The target was a hemerythrin-like domain-containing protein from Mycobacteriaceae.

Target sequence: MSATLSAALEHEHRIIDRGIEIFADSADNHVTAEQRDALVNAVAVLRRHIYLEEEYLFPPLRAAGMVGPVMVMVHEHAQMWPLLDQIDECLADGDAAKAAQLCRELLTQLGSHNWKEERILYPQADDTLSAADRDEMSDLVATAQVPEGWVCHGAVKGDQTVS

Starting minibinder sequence: KKLLEKFLKFAKAIAKGGSKKDFKEFFGKVVKEIEENDDDDEDDLILKEFAKEALNKDDEEEVRARFAFLVSIFKFFLKKQ

Modelled complex:
């Protein structure tokens, strides 16, 4: 498979997993600056990865009839999003032991989430989207920036009134 | 193909007004039927793993979303043929 949108997204899965694994495997009280920076980068890549999926990949999949699959992925993104926030918070507080615990939980959720994308959604995208649509999406993926304050759709859809 | 059509029939019976319990029973039926079919079909293995994962969820909205996911996949696989 040439450098497709699906291949680019799968590659991002490997980058994200590696940055999180490096930190998750560290001792609770012995984390290098490089390990911390790798996790910060992995979290940033994961947030952008979710943004690209929800704004550019999922809409055409939904239009092609994959409403249920997209719904589940959005729900799973909403489950992961608070973990990302907590990891950022722990890193800011210097709580490496808690951050590592959260990373292990995140890896469990990512493993489950990623196989569904790689086994089901990405093959369906290759089969159902035109080459022109994939090329257009690839251009947007290369140029898009995450808007300030963007939150995954499942976290926004909740009609929650907490004060 | 025949198994997928059977699953859609089961799903149709509970799609309107189904409870979390109904959906989880459906996931269990999917796993059981695939295991009893003794088939090495890759699509069946994917469906089985998805259904097993859905059985582990307890939130009603998540269970309902996974039910919708599985139904969409059945339809997609049937259309692919």

All structures and binding outcomes described here were computed, and none was measured.

## Variant 1: A68->L + F76->M

Swapping in A68->L + F76->M was predicted to leave the binder about as strong as the parent sequence. Both positions lay in the binder's fourth helix. A68 only grazed target G68, and the larger leucine did no more. F76 had rested against target Q124, and the flexible methionine kept that contact while also reaching target I120. Nearby, binder F69 picked up target L121.

The added hydrophobic contacts brought no clear benefit, although the pair was tolerated, suggesting that position 76 did not need an aromatic ring. Neither mutation was kept.

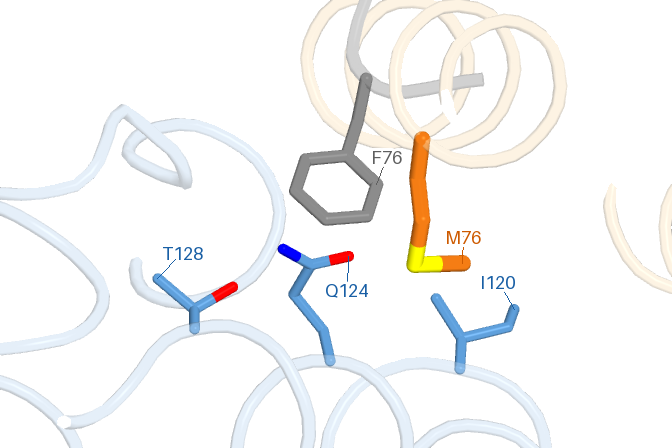
F76->M beside target I120, Q124 and T128, with the old side chain in gray, the new one in orange and target residues in blue. Each close-up shows one of several predicted models, with close polar atoms joined by dashes; the text goes by what most predictions agree on, which may be fewer bonds.

## Variant 2: E53->D + E61->D

Within the binder, the E53->D + E61->D change decreased predicted affinity for the target. E53, in the third helix, had formed a salt bridge with target K116 and a hydrogen bond with target S112, despite lying near the like charge of target E76. E61, in the fourth helix, had no consistent contact with the target.

Each mutation preserved the negative charge but shortened the side chain by one carbon. The variant could not be placed reliably on the target, so its contacts were unknown. Position 53 was the likelier cause, given its role at the interface, but this pair alone could not establish that. The parent sequence was retained.

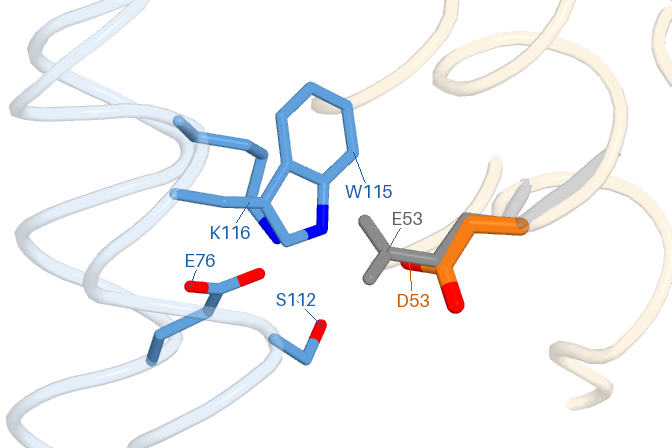
E53->D, with the variant laid onto the parent's pose, near target E76, S112, W115 and K116.

## Variant 3: E53->D

The binder carrying only E53->D was a weaker predicted hit than the parent sequence. Again no dependable binding arrangement emerged, which showed that this mutation was sufficient to do harm without E61->D.

Charge alone was therefore not enough at this position. Glutamate's extra length probably let its carboxylate reach target K116 while keeping a tolerable distance from target E76. Aspartate is also less favorable in a helix, which may have contributed. E53 stayed.

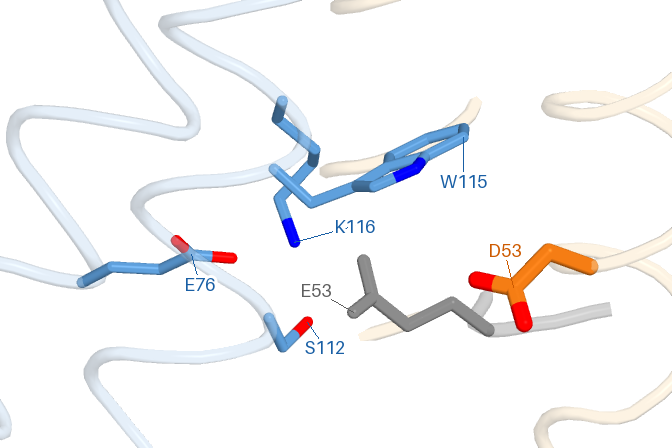
E53->D near target E76, S112, W115 and K116.

## Variant 4: F50->L + F76->I

With F50->L + F76->I in place, predicted binding rose. F50, in the third helix, had lain against target W115 and K116. Leucine preserved both contacts and added target I120. In the fourth helix, I76 met target Q124 just as phenylalanine had. Elsewhere, binder E62 came against target H75, while binder F69 lost touch with target M73.

A plausible reading was that leucine fitted better than a rigid ring among the indole of W115, the aliphatic stem of K116 and the branched side chain of I120. Neither mutation was tested alone, however, so the gain belonged to the pair. Both entered the parent sequence.

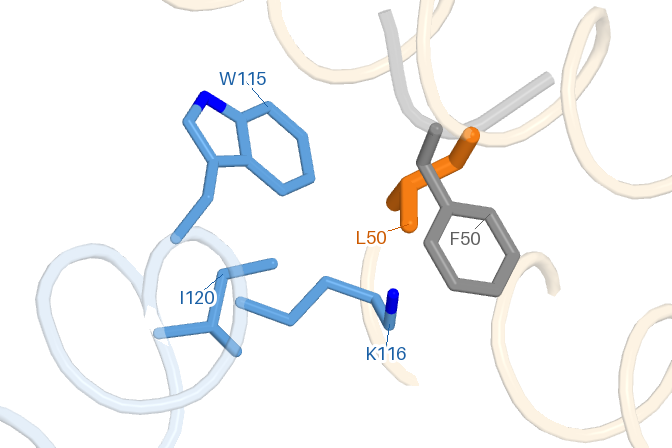
F50->L with target W115, K116 and I120.

## Variant 5: A65->L

The A65->L variant was compared with the parent sequence, and its predicted binding was judged better. In the fourth helix, the small methyl group of A65 had reached only target M71. Leucine kept that contact and extended to target H75, one helical turn along. The neighboring binder residue R66 also settled more closely against target E76.

Because this was a single mutation, the improvement could be assigned to it. Leucine probably filled space that alanine had left open, covering both the methionine side chain and the histidine ring while still favoring a helix. It was carried forward.

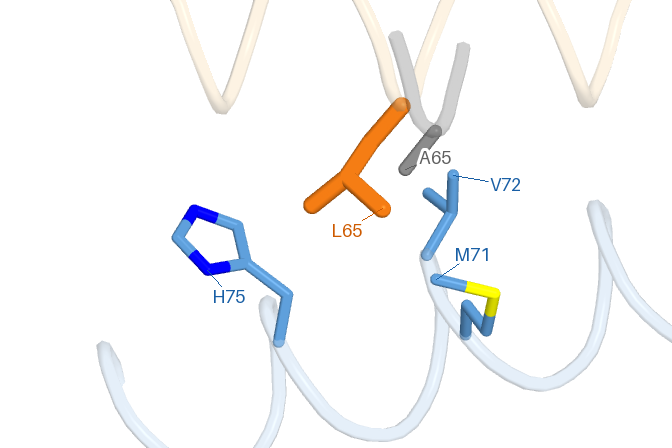
A65->L with target M71, V72 and H75.

## Variant 6: E42->L + E53->H

Swapping in E42->L + E53->H was predicted to make a far weaker binder. Both glutamates belonged to the third helix, where E42 had formed a salt bridge with target R119 and E53 another with target K116. The model found no convincing placement for the variant.

Leucine cannot pair with a charge, and histidine is mostly neutral, so the helix gave up both acidic partners for this basic stretch of the target. That was a likely explanation, and it agreed with the earlier sensitivity of position 53, though the separate cost of E42->L remained unknown. Both mutations were discarded.

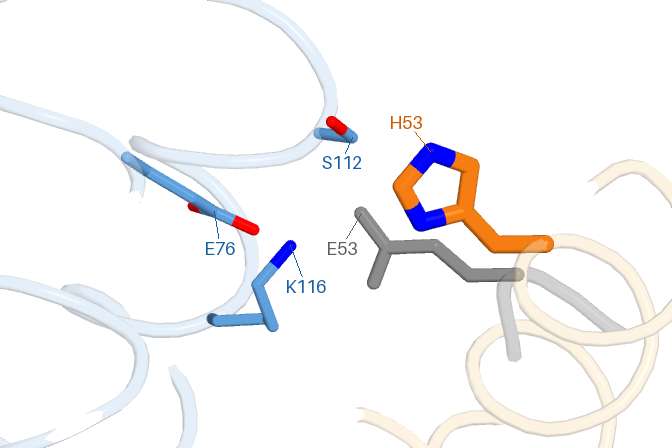
E53->H near target E76, S112 and K116.

## Variant 7: I14->L + E61->I

Within the binder, the I14->L + E61->I change increased predicted affinity. Neither position 14, in the first helix, nor position 61, in the fourth, touched the target consistently before or after mutation. The interface shifted only a little: binder E53 now lay against target K116 in addition to pairing with its charge, and binder R66 lost its close packing with target E76.

The contacts did not explain the gain. The mutations may have altered how the binder's own helices fitted together, but this was conjecture, and their effects were not separated. Both joined the parent sequence.

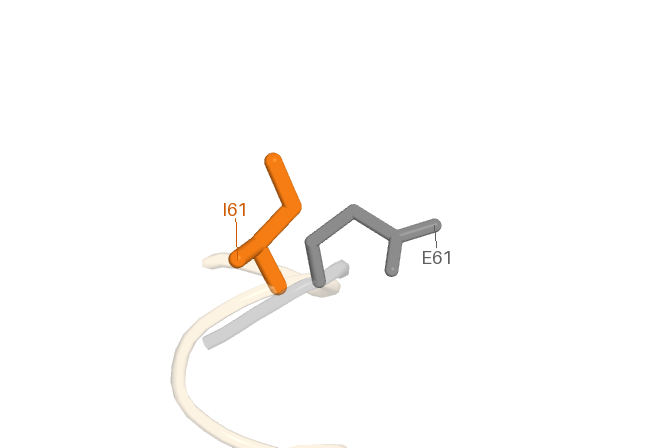
E61->I, with no target residue close enough to be drawn.

## Variant 8: R66->L + S72->Q

The binder with R66->L + S72->Q was a weaker predicted hit than the parent sequence. In the fourth helix, R66 had leaned on target V72 and formed a salt bridge with target E76, although it also lay near the positive charge of target K116. Leucine retained only the V72 contact. S72 had hydrogen-bonded to the backbone of target G68 and touched target P69. Glutamine still touched P69 but bonded to the backbone of G65, in the adjoining target loop.

Binder L50 also lost target I120, and binder E62 lost a hydrogen bond to target H75. Either the missing salt bridge or the displaced backbone bond could have accounted for the decline. The pair was not kept.

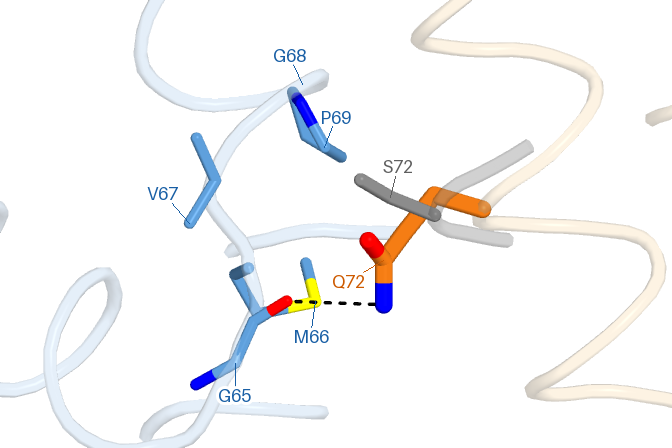
S72->Q beside target G65, M66, V67, G68 and P69.

## Variant 9: S72->Q

With S72->Q alone in place, predicted binding fell. Glutamine again exchanged the backbone hydrogen bond to target G68 for one to target G65, and it touched target M66 as well as P69. Binder R66 moved closer against target E76, while binder E53 no longer lay snugly against target K116.

This mutation was thus unfavorable even with R66 intact. Glycine leaves the target backbone exposed, and a short serine could probably bond to it while letting the two helices approach closely. A longer side chain bonding elsewhere was apparently no substitute, and S72 remained.

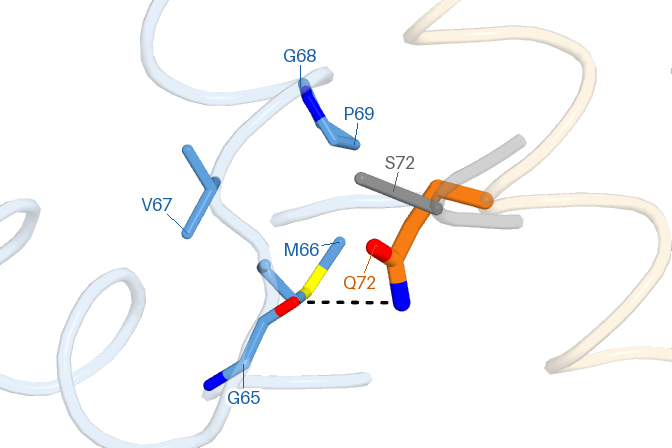
S72->Q near the target segment G65, M66, V67, G68 and P69.

## Variant 10: L65->I + R66->I

The L65->I + R66->I variant was set against the parent sequence, and its predicted binding was judged much worse. I65 kept leucine's contacts with target M71 and H75 and added target V72. I66, however, lost arginine's salt bridge to target E76 and only brushed V72. Binder I73 gained target I120, but binder L50 drew away from target K116 and I120.

The contacts pointed mainly to position 66, where isoleucine had neither the reach nor the charge of arginine. Adjacent beta-branched residues might also have strained the helix, so L65->I could not be cleared. The parent sequence was unchanged.

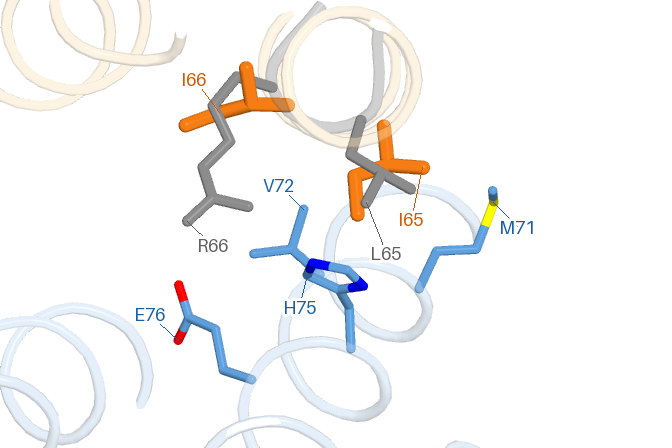
L65->I + R66->I with target M71, V72, H75 and E76.

## Variant 11: I46->K + L65->F

Swapping in I46->K + L65->F was expected to leave a much weaker binder. I46, in the third helix, had made a hydrophobic contact with target I120, whereas lysine lay against target W115 instead. F65 touched target M71 but not H75. The changes spread further: binder E49 lost target W115, L50 lost I120, and E53 lost its close fit with K116. A new salt bridge from binder D43 to target R119, and contacts from binder F69 to target M73 and L121, did not compensate.

Lysine put a positive charge near an already basic surface, and the phenyl ring may have fitted poorly where leucine had spanned M71 and H75. The blame could not be divided, and neither mutation was kept.

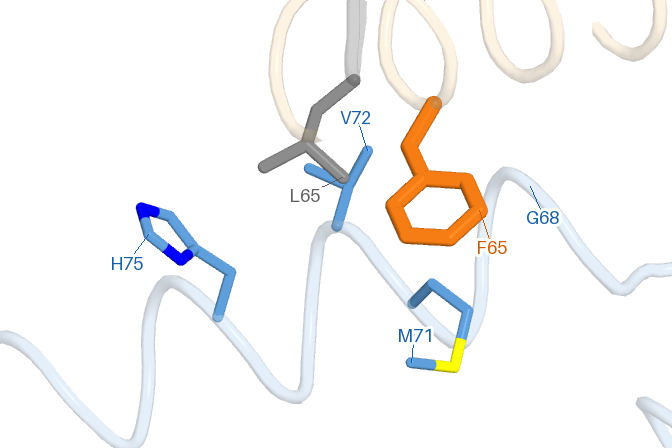
L65->F with target G68, M71, V72 and H75.

## Variant 12: F69->L + S72->M

Within the binder, the F69->L + S72->M change sharply decreased predicted affinity. F69, in the fourth helix, had bridged two target helices, touching G68, P69 and V72 on one and K116 and I120 on the other. Leucine reached only P69 and V72. M72 stayed against target P69 but had no hydroxyl to bond to the backbone of target G68. Binder I73 gained a contact with target I120.

The smaller residue at position 69 probably left the groove underfilled, while the larger one at position 72 removed a polar anchor. Their individual costs were unresolved, and both were rejected.

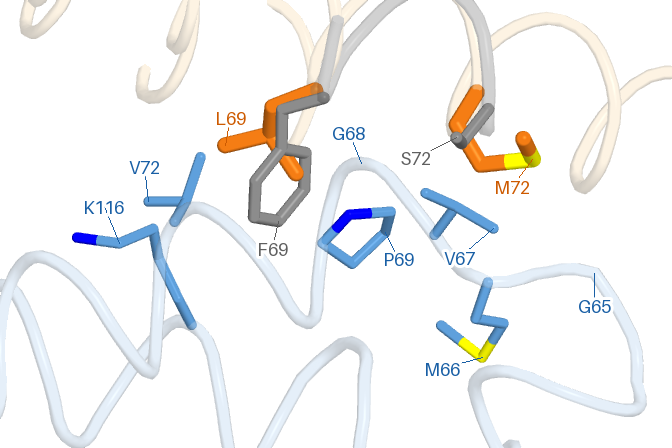
F69->L + S72->M with target G65, M66, V67, G68, P69, V72 and K116.

## Variant 13: L50->K + L65->E

The binder with L50->K + L65->E was a far weaker predicted hit than the parent sequence. L50 had nestled among target W115, K116 and I120, and L65 had covered target M71 and H75. The variant had no trustworthy modelled position on the target, so no new contacts could be described.

Both mutations put a charge where a hydrophobic side chain had been packed. Burying a charge costs favorable interactions with water, and K50 would also have faced the like charge of target K116. Either could have disrupted the interface, and both leucines were retained.

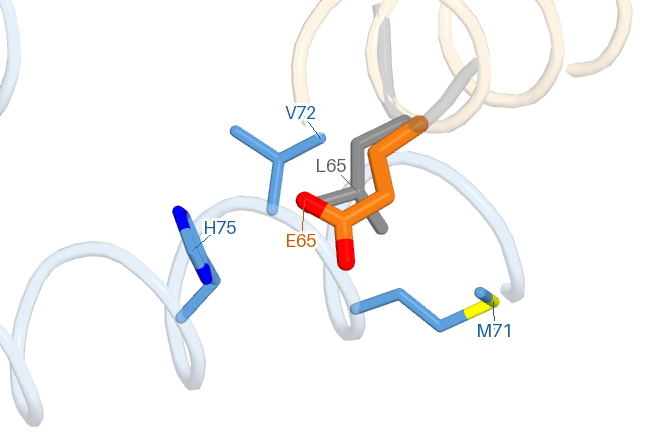
L65->E, with the variant laid onto the parent's pose, near target M71, V72 and H75.

## Variant 14: E62->H + S72->V

With E62->H + S72->V in place, predicted binding fell. In the parent sequence, E62 of the fourth helix lay against target H75 and hydrogen-bonded to both H75 and Q79. Histidine touched H75 but made neither bond. V72 of the binder contacted target M66 and P69 but could not bond to the backbone of target G68. Binder I46 gained target R119 and I76 gained Q124, while E53 loosened against K116 and L65 lost H75.

Trading hydrogen bonds for nonpolar contact seemed a poor exchange here. As with glutamine and methionine, replacing S72 removed the G68 bond and accompanied a decline, although E62->H may have shared responsibility. The pair was dropped.

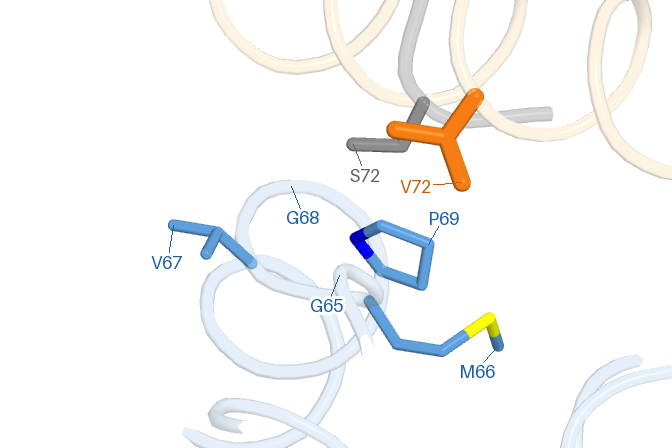
S72->V beside target G65, M66, V67, G68 and P69.

## Variant 15: E49->Q + E62->H

The E49->Q + E62->H variant was compared with the parent sequence, and its predicted binding was judged worse. Q49, in the third helix, rested against target W115 as glutamate had. This time H62 preserved the hydrogen bonds to target H75 and Q79, along with the packing against H75. The only contact lost was the close fit of binder E53 against target K116.

These contacts explained little. Each mutation removed a negative charge, which might have weakened attraction to the target's basic residues, but neither was tested alone. The parent sequence was retained.

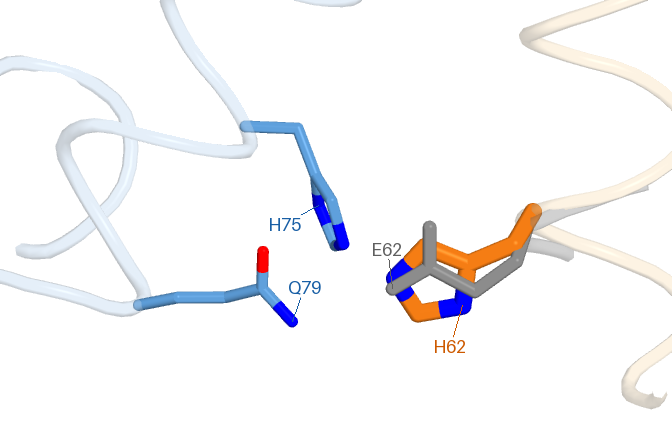
E62->H with target H75 and Q79.

## The final design

The best design was variant 7, which carried I14->L + F50->L + E61->I + A65->L + F76->I. Its predicted binding was far better than that of the starting sequence, and its interface was modelled with confidence.

Final sequence: KKLLEKFLKFAKALAKGGSKKDFKEFFGKVVKEIEENDDDDEDDLILKELAKEALNKDDEIEVRLRFAFLVSIFKIFLKKQ

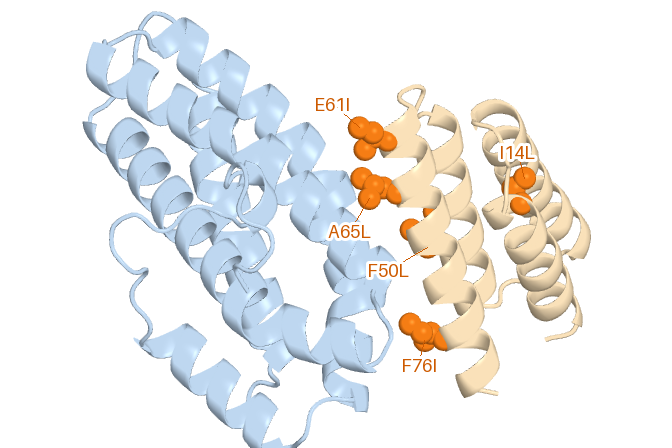
The final complex, with the target in pale blue, the binder in pale orange and the side chains that differ from the start as orange spheres.

The predictions favored a hydrophobic center presented by the binder's third and fourth helices. F69 spanned the groove between target V72 and I120, L50 fitted among target W115, K116 and I120, and I46 also met I120. L65 covered target M71 and H75, and was the only gain traced to a single mutation. Position 76, whose isoleucine finally rested against target M66, appeared more tolerant.

Around this center, the predictions favored polar side chains of suitable length and charge. The clearest cases were glutamate at position 53, paired with target K116, and a small serine at position 72, bonded to the backbone of target G68. Evidence from paired mutations also supported keeping R66 opposite target E76, E42 opposite R119, E62 beside H75 and Q79, and E49 against W115.

The changes to avoid were shortening E53 and lengthening S72 to glutamine, each predicted to weaken binding on its own. Variants that put charges at positions 46, 50 or 65, shrank F69, or replaced the salt-bridging residues with uncharged ones also fared poorly in the predictions, though always with a second mutation present.